A tryptophan flanked by nonpolar side chains marks the binding site on the target, a nuclear transport factor 2 family protein from Streptomycetaceae. The starting design, a 68-residue minibinder, meets this surface mainly through its third helix. All structures here, and all judgments that binding rises, falls or holds steady, are computed rather than measured.

Target sequence: MPNPLTSKLSRSMFPSMSSDLSTTDSFLDAWASAELAGDAAALEPLLHERFRAVGPFGFLLDREQWLKRFADGLAYSAFSFSADEEAREVGGVTFVIGTQQQQGTYQGHRTDGAFRVSLALTGGPQWRLVGIHLSLRTPPTSPERQP

Starting binder: MSILDIFYRYFRRDMSSPDFEFTPSSLKRFLQYVREKLREAGASEETIEILISLAVQYFMWKKAERQQ

Folding the sequences together gives this model.
Amino acid sequence: MPNPLTSKLSRSMFPSMSSDLSTTDSFLDAWASAELAGDAAALEPLLHERFRAVGPFGFLLDREQWLKRFADGLAYSAFSFSADEEAREVGGVTFVIGTQQQQGTYQGHRTDGAFRVSLALTGGPQWRLVGIHLSLRTPPTSPERQP
Amino acid sequence: MSILDIFYRYFRRDMSSPDFEFTPSSLKRFLQYVREKLREAGASEETIEILISLAVQYFMWKKAERQQ
């Protein structure tokens, strides 16, 4: 029987099981599901205690600030992550680079986006996210482009 | 004038102040200002919607960073 590793459906919509966190792919699925759900309680055990996030404009958030985003009014209606290259493991850290696409609102205002994202995972086989860095995939355009 | 130029001119000055309040009202005023400046610069409504989504993220990230 073919191996289901080619199925993309397993990444986005299934609830995370604790035994599923033993691979980086199962971790990424749990992480993306927690973000899509806006579920800080589900996200909390996925974050390393020394977690840091760097935003697409260079802002720096710690673990507590990151977890508060949903209570502050962030709500995703779509959230996906797709790796752009194979993961790189160095010294017990796994680095994942991919594309994050999101649709949602912040305090009722639409705020969609697409980002190149770098993730640093540690503590396998119980992987935790220690770092995320977001960069805009499409930089802001000039106000008008001439044909 | 690019949207980044508008952000740096407005936000570097105002949102960096310790007295700046991140409220639904200040977000609405900020988005209205950005929208007005983009229209004055000749941006299409489609371009404005895209850039307003980024402006919302800028506000959200700045507010979150300040709440240390």
């Amino acid at each position: 029987m073919p191996n289901p590793l080619t199925s993309k459906l397993s990444r986005s919509m299934f609830p995370s099981m604790s035994s599923d966190l033993s691979t980086t792919d199962s971790f990424l699925d749990a992480w993306a599901s927690a973000e899509l759900a806006g579920d800080a309680a589900a996200l909390e055990p996925l974050l390393h205690e020394r977690f840091r996030a760097v935003g697409p404009f260079g802002f720096l958030l710690d673990r507590e600030q990151w977890l508060k985003r949903f209570a502050d009014g962030l709500a995703y209606s779509a959230f996906s992550f797709s790796a752009d290259e194979e993961a790189r493991e160095v010294g017990g850290v796994t680095f994942v680079i991919g594309t994050q696409q999101q649709q949602g609102t912040y305090q009722g205002h639409r705020t969609d986006g697409a980002f190149r994202v770098s993730l640093a995972l540690t503590g396998g086989p119980q992987w935790r996210l220690v770092g995320i860095h977001l960069s805009l995939r499409t930089p802001p355009t000039s106000p008008e482009r001439q044909p | 004038m690019s949207i980044l130029d508008i952000f740096y001119r407005y936000f570097r000055r105002d949102m960096s102040s310790p007295d700046f309040e991140f409220t639904p009202s200040s977000l609405k005023r900020f988005l209205q200002y950005v929208r007005e400046k983009l229209r004055e610069a000749g941006a299409s409504e489609e371009t404005i919607e895209i850039l307003i989504s980024l402006a919302v993220q800028y506000f959200m990230w700045k507010k979150a960073e300040r709440q240390q």

Each candidate is built on and compared with the template, the best design so far.

## Candidate 1

For binding to the target, Ser53→Asp/Trp61→Val/Glu65→Lys is predicted to be very harmful. In the template, Trp61 lies against target Gly55, Pro56, Phe59, Leu61 and Trp66, while binder Ser53 and Glu65 hydrogen-bond to the target backbone. Valine may be too small to replace the ring, but the candidate cannot be placed reliably, so the cause remains uncertain.

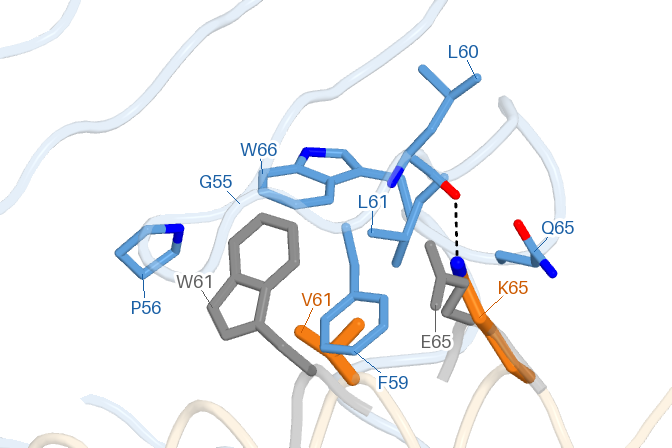
Trp61→Val/Glu65→Lys near target Phe59, Leu61 and Trp66, with old side chains gray, new ones orange and target residues blue. Dashes in these pictures mark polar contacts in a single prediction; the text follows the consensus of the predictions, so the two can differ.

## Candidate 2

If the binder is given Phe59→Arg/Glu65→Ile, it is expected to bind much worse. Ile65 touches target Phe59 and Leu61 but cannot reproduce glutamate's hydrogen bond to the target Leu60 backbone. Binder Arg59 finds no lasting partner, and the whole binder shifts. Either substitution could be responsible.

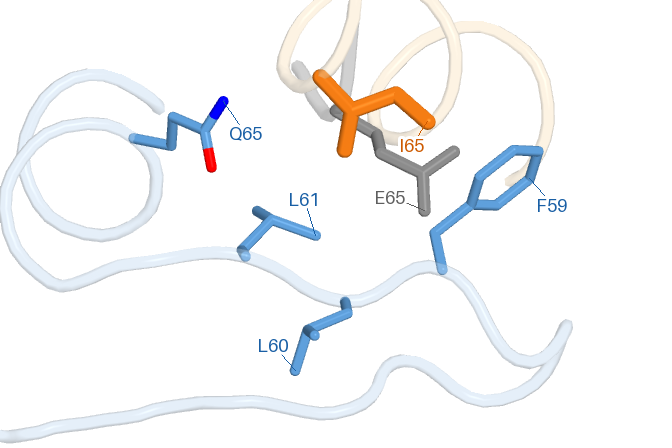
Glu65→Ile beside target Phe59, Leu60, Leu61 and Gln65.

## Candidate 3

The computed verdict on Val56→Leu/Lys63→Met is strongly detrimental. Leucine keeps valine's contacts with target His109 and Thr111 but loses Tyr106. Uncharged methionine gives up the salt bridge to target Asp72, and binder Ser53 also loses its hydrogen bonds. Disturbed packing and lost charge pairing may both contribute.

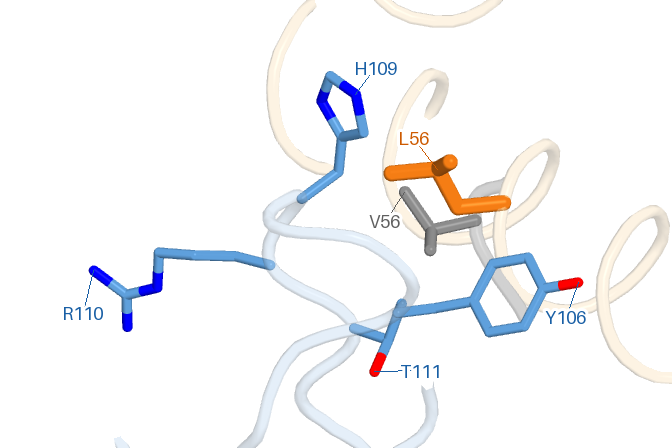
Val56→Leu beside target Tyr106, His109 and Thr111.

## Candidate 4

With Leu27→Ala/Lys63→Tyr, the result is a looser predicted binder than the template. Leu27, on binder helix 2, rests against target Tyr106 and His109, which alanine fails to reach. Tyr63 still touches target Asp72 but has no positive charge to form a salt bridge.

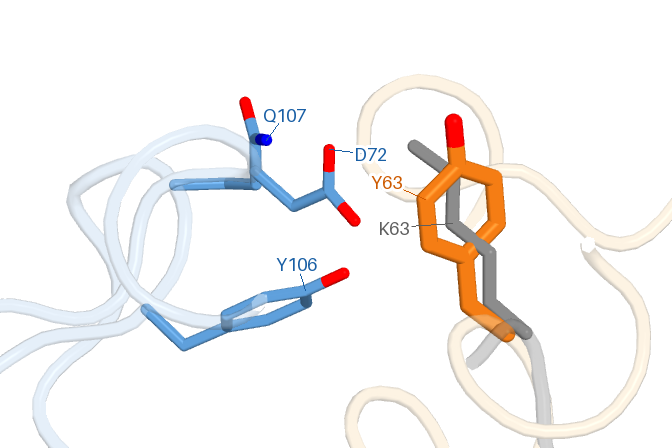
Lys63→Tyr near target Asp72, Tyr106 and Gln107.

## Candidate 5

Checked in silico, Leu27→Val/Gly42→Met/Thr47→Asn looks like a downgrade. The shorter valine retains target His109 but loses Tyr106. Binder positions 42 and 47 have little contact before or after, which makes position 27 the likeliest, though unproven, cause.

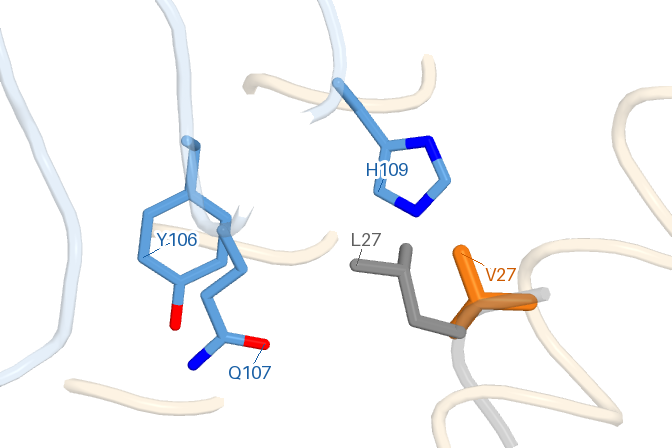
Leu27→Val near target Tyr106, Gln107 and His109.

## Candidate 6

For predicted binding, Ile3→Val/Thr47→Ile/Val56→Ser is harmful. Small, polar serine only grazes target Tyr106, His109 and Thr111, against which valine sits closely. Binder position 3 also loses target Pro140. New contacts elsewhere apparently do not compensate.

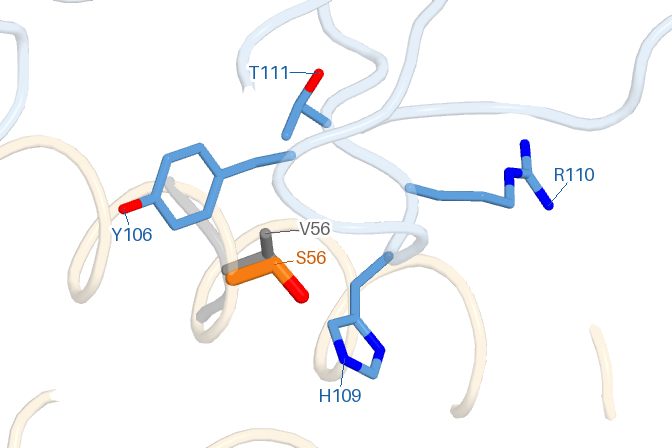
Val56→Ser beside target Tyr106, His109 and Thr111.

## Candidate 7

Given Ala43→Pro/Ser53→Leu/Glu65→Phe, the design is expected to bind about as well as before. Leu53 lies against target Arg110 and Thr111, while binder Phe65 touches target Phe59 and keeps the backbone hydrogen bond to target Gln65. Binder Pro43 makes no lasting contact. Nonpolar packing may offset the lost hydrogen bonds at positions 53 and 65. The template is unchanged.

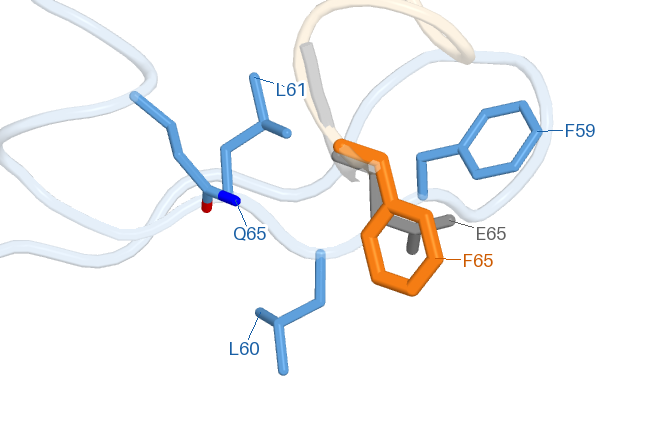
Glu65→Phe beside target Phe59, Leu60 and Gln65.

## Candidate 8

For Met1→Arg/Phe7→His/Ser44→Lys, the computed verdict is inconsequential. His7 engages target Phe57, binder position 44 loses its backbone hydrogen bond to target Glu144, and binder Arg1 has no stable partner. These peripheral changes may be minor or may cancel.

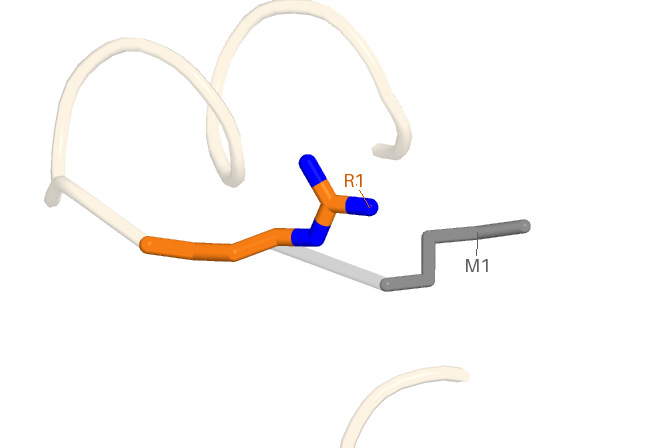
Met1→Arg, with the old binder laid onto the new pose and no target residue near enough to draw.

## Candidate 9

Ala43→Leu/Lys63→Arg/Glu65→Gly yields a looser modelled binder than the template. Arginine preserves the positive charge but not the salt bridge to target Asp72, suggesting that geometry matters too. Glycine keeps the backbone bond to target Gln65 but has no side chain for target Phe59 or Leu60. Binder Leu43 stays out of steady contact, and the starting design remains the template.

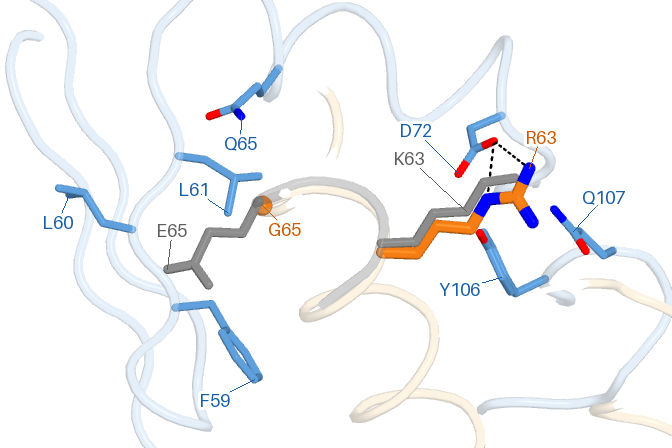
Lys63→Arg/Glu65→Gly near target Phe59, Leu60, Gln65 and Asp72.

## Candidate 10

In silico, Tyr58→Phe/Trp61→Phe looks like an upgrade. Phe58 sheds a hydroxyl while staying against target Phe57 and Phe59. Binder Phe61 retains target Gly55, Pro56, Phe59, Leu61 and Trp66 but no longer reaches Ala53, Val54 or Leu134. Binder Gln57 gains a hydrogen bond to target Gln102.

Compact, wholly nonpolar rings may fit this hydrophobic surface more comfortably, although neither substitution can be credited separately. Both enter the template.

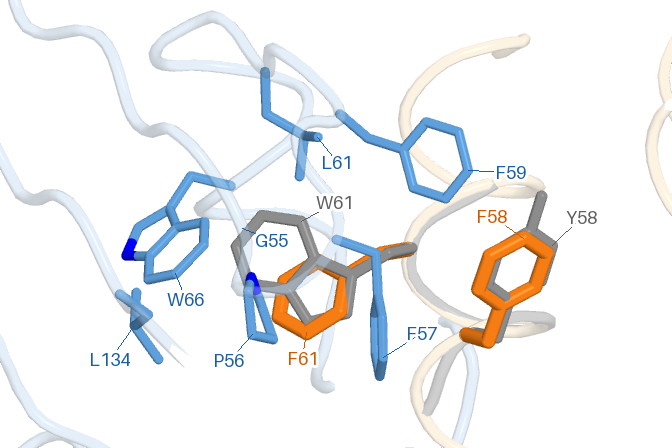
Tyr58→Phe/Trp61→Phe among target Pro56, Phe57, Phe59, Leu61 and Trp66.

## Candidate 11

For binding to the target, Leu27→Tyr/Gln67→Met is computed to be very harmful. Tyrosine touches target His109 but loses Tyr106, and binder Leu4 and Phe7 both release target Phe57. Binder position 67 has little contact to lose, so the bulky ring may be disturbing how the helices sit.

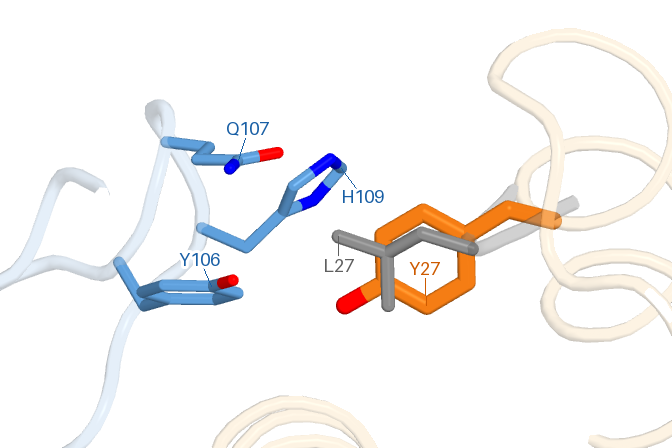
Leu27→Tyr near target Tyr106, Gln107 and His109.

## Candidate 12

If the binder receives Leu27→Thr/Leu54→Trp, it is predicted to bind worse. Threonine loses target Tyr106, and tryptophan trades target Phe57 and Phe115 for Leu136. Binder Leu4 and Phe7 again leave target Phe57. New hydrogen bonds to target Thr111 and Asp112 seem insufficient to replace the packing against aromatic rings.

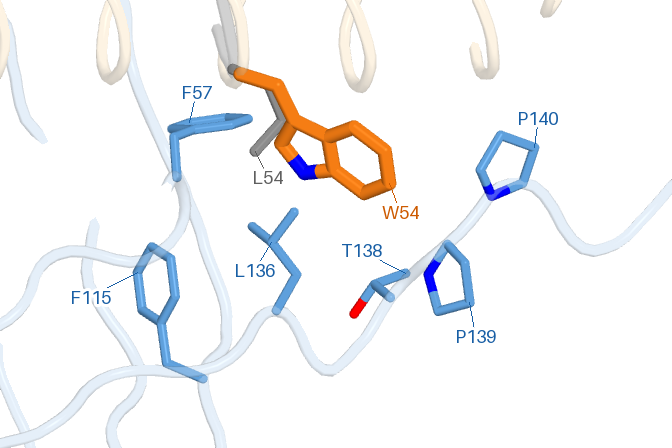
Leu54→Trp near target Phe57, Phe115 and Leu136.

## Candidate 13

The modelled verdict on Leu27→Met/Phe58→Leu/Ala64→Ser is strongly detrimental. Leu58 keeps target Phe57 but loses target Phe59, while binder Leu4 and Leu54 part from target Phe57. Methionine and serine preserve their predecessors' contacts, so the missing ring is a plausible, but not isolated, cause.

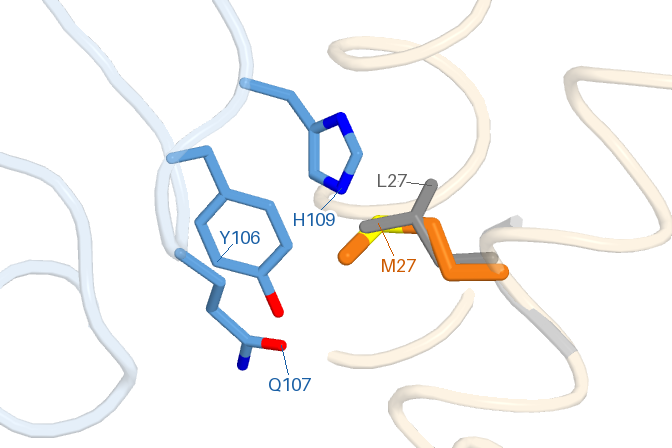
Leu27→Met beside target Tyr106, Gln107 and His109.

## Candidate 14

With Ser53→Arg/Gln57→Ile/Lys62→Leu, the result is a tighter predicted binder than the template. Isoleucine gives up glutamine's hydrogen bonds, keeps target Thr111 and Phe115, and adds target Phe57. Arginine lies along target Arg110 and Asp112, with no salt bridge evident. Leucine maintains contact with target Phe59, and the binder's own Phe59 now meets target Tyr106.

A more continuous nonpolar face on helix 3 may suit the target's aromatic rings. All three substitutions are carried forward.

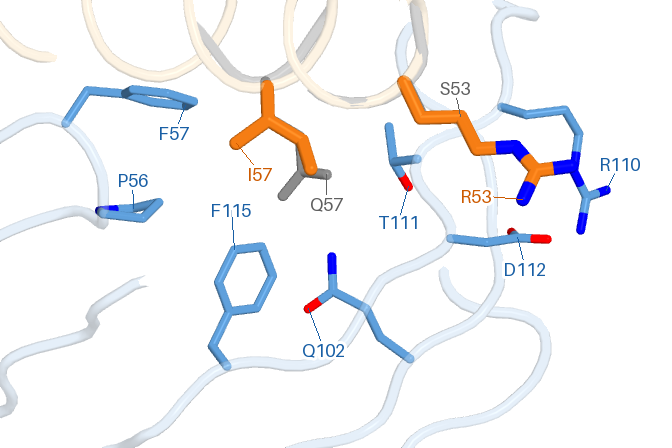
Ser53→Arg/Gln57→Ile among target Phe57, Arg110, Thr111, Asp112 and Phe115.

## Candidate 15

Checked computationally, Phe7→Ile/Leu27→Tyr/Val56→Ile looks like a downgrade. Binder Tyr27 and Ile56 keep the existing contacts, and tyrosine even adds a hydrogen bond to target His109. However, binder position 7 loses target Phe57, and binder Phe59 loses target Tyr106. These losses may outweigh the new bond.

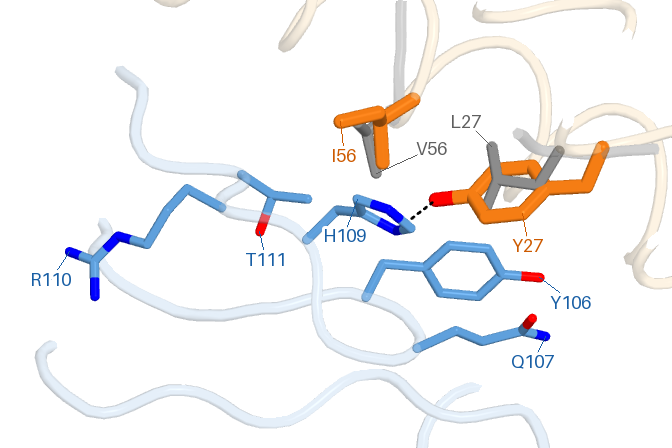
Leu27→Tyr/Val56→Ile beside target Tyr106, His109 and Thr111.

## Candidate 16

For predicted binding, Tyr8→Arg/Gln67→Glu/Gln68→Asn is inconsequential. Binder position 8 is scarcely involved, and position 67 bonds to target Gln65 through its backbone, which glutamate preserves. Position 68 loses its backbone bond to target Lys68 with no evident net cost. The template stands.

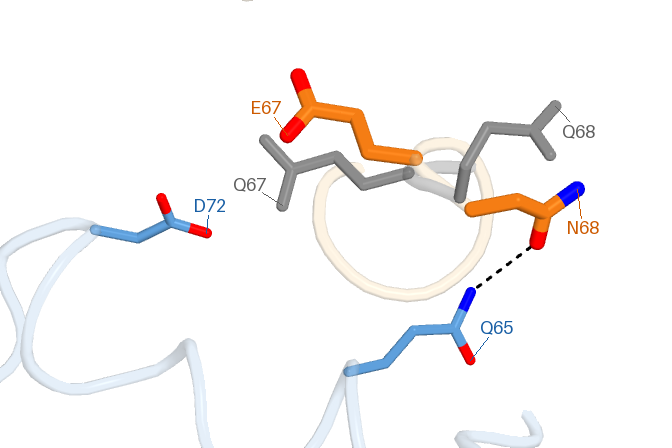
Gln67→Glu/Gln68→Asn near target Gln65 and Asp72.

## Candidate 17

Given Ser2→Asp/Phe58→Leu/Phe61→Leu, the design is expected to bind much worse. Leucine at binder position 61 retains target Pro56 and Phe59 but loses target Gly55, Leu61 and Trp66. Binder position 58 keeps its partners, and position 2 has none. As with valine earlier, an aliphatic side chain at 61 probably underfills the site.

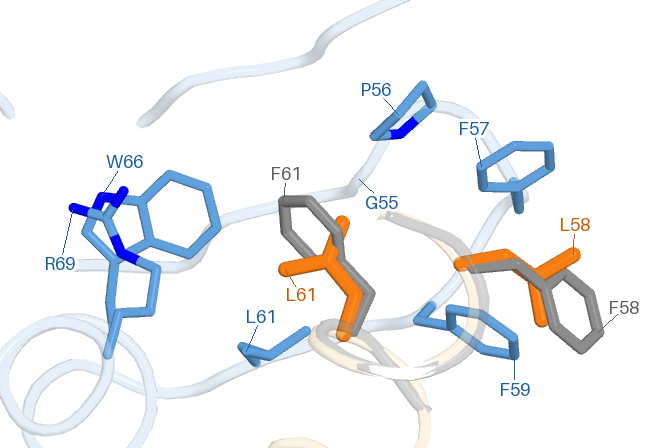
Phe58→Leu/Phe61→Leu among target Pro56, Phe57, Phe59, Leu61 and Trp66.

## What the target asks of a binder

The best predicted design is candidate 14, which carries Ser53→Arg/Gln57→Ile/Tyr58→Phe/Trp61→Phe/Lys62→Leu relative to the start.

Final binder: MSILDIFYRYFRRDMSSPDFEFTPSSLKRFLQYVREKLREAGASEETIEILIRLAVIFFMFLKAERQQ

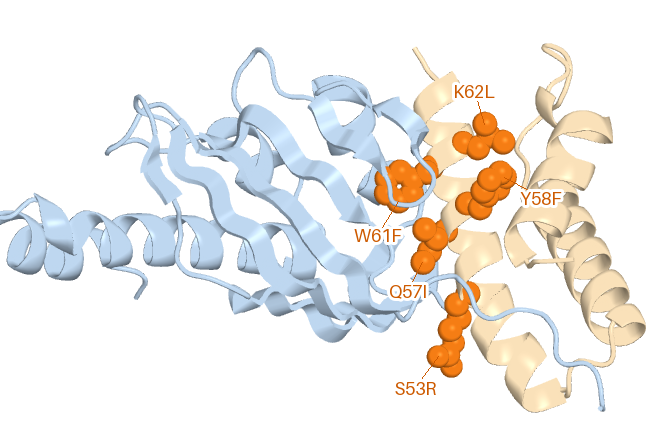
The final complex, with the target pale blue, the binder pale orange and side chains that differ from the start as orange spheres.

The predictions favor a largely nonpolar face on binder helix 3: phenylalanine at 61 against target Trp66 and its neighbors, phenylalanine at 58 against target Phe57 and Phe59, and aliphatic residues at binder positions 54, 57 and 62. They also favor keeping binder Leu27 and Val56 against target Tyr106 and His109, and binder Lys63 paired with target Asp72. Binder Arg53 and Glu65 complete the preferred interface, although leucine and phenylalanine there are tolerated together.

The changes to avoid are those that accompany weaker predicted binding: removing the rings at 58 or 61, replacing Leu27 or Val56, enlarging Leu54 to tryptophan, and breaking the Lys63 salt bridge. Because every candidate combines substitutions, these preferences for individual binder positions remain inferences.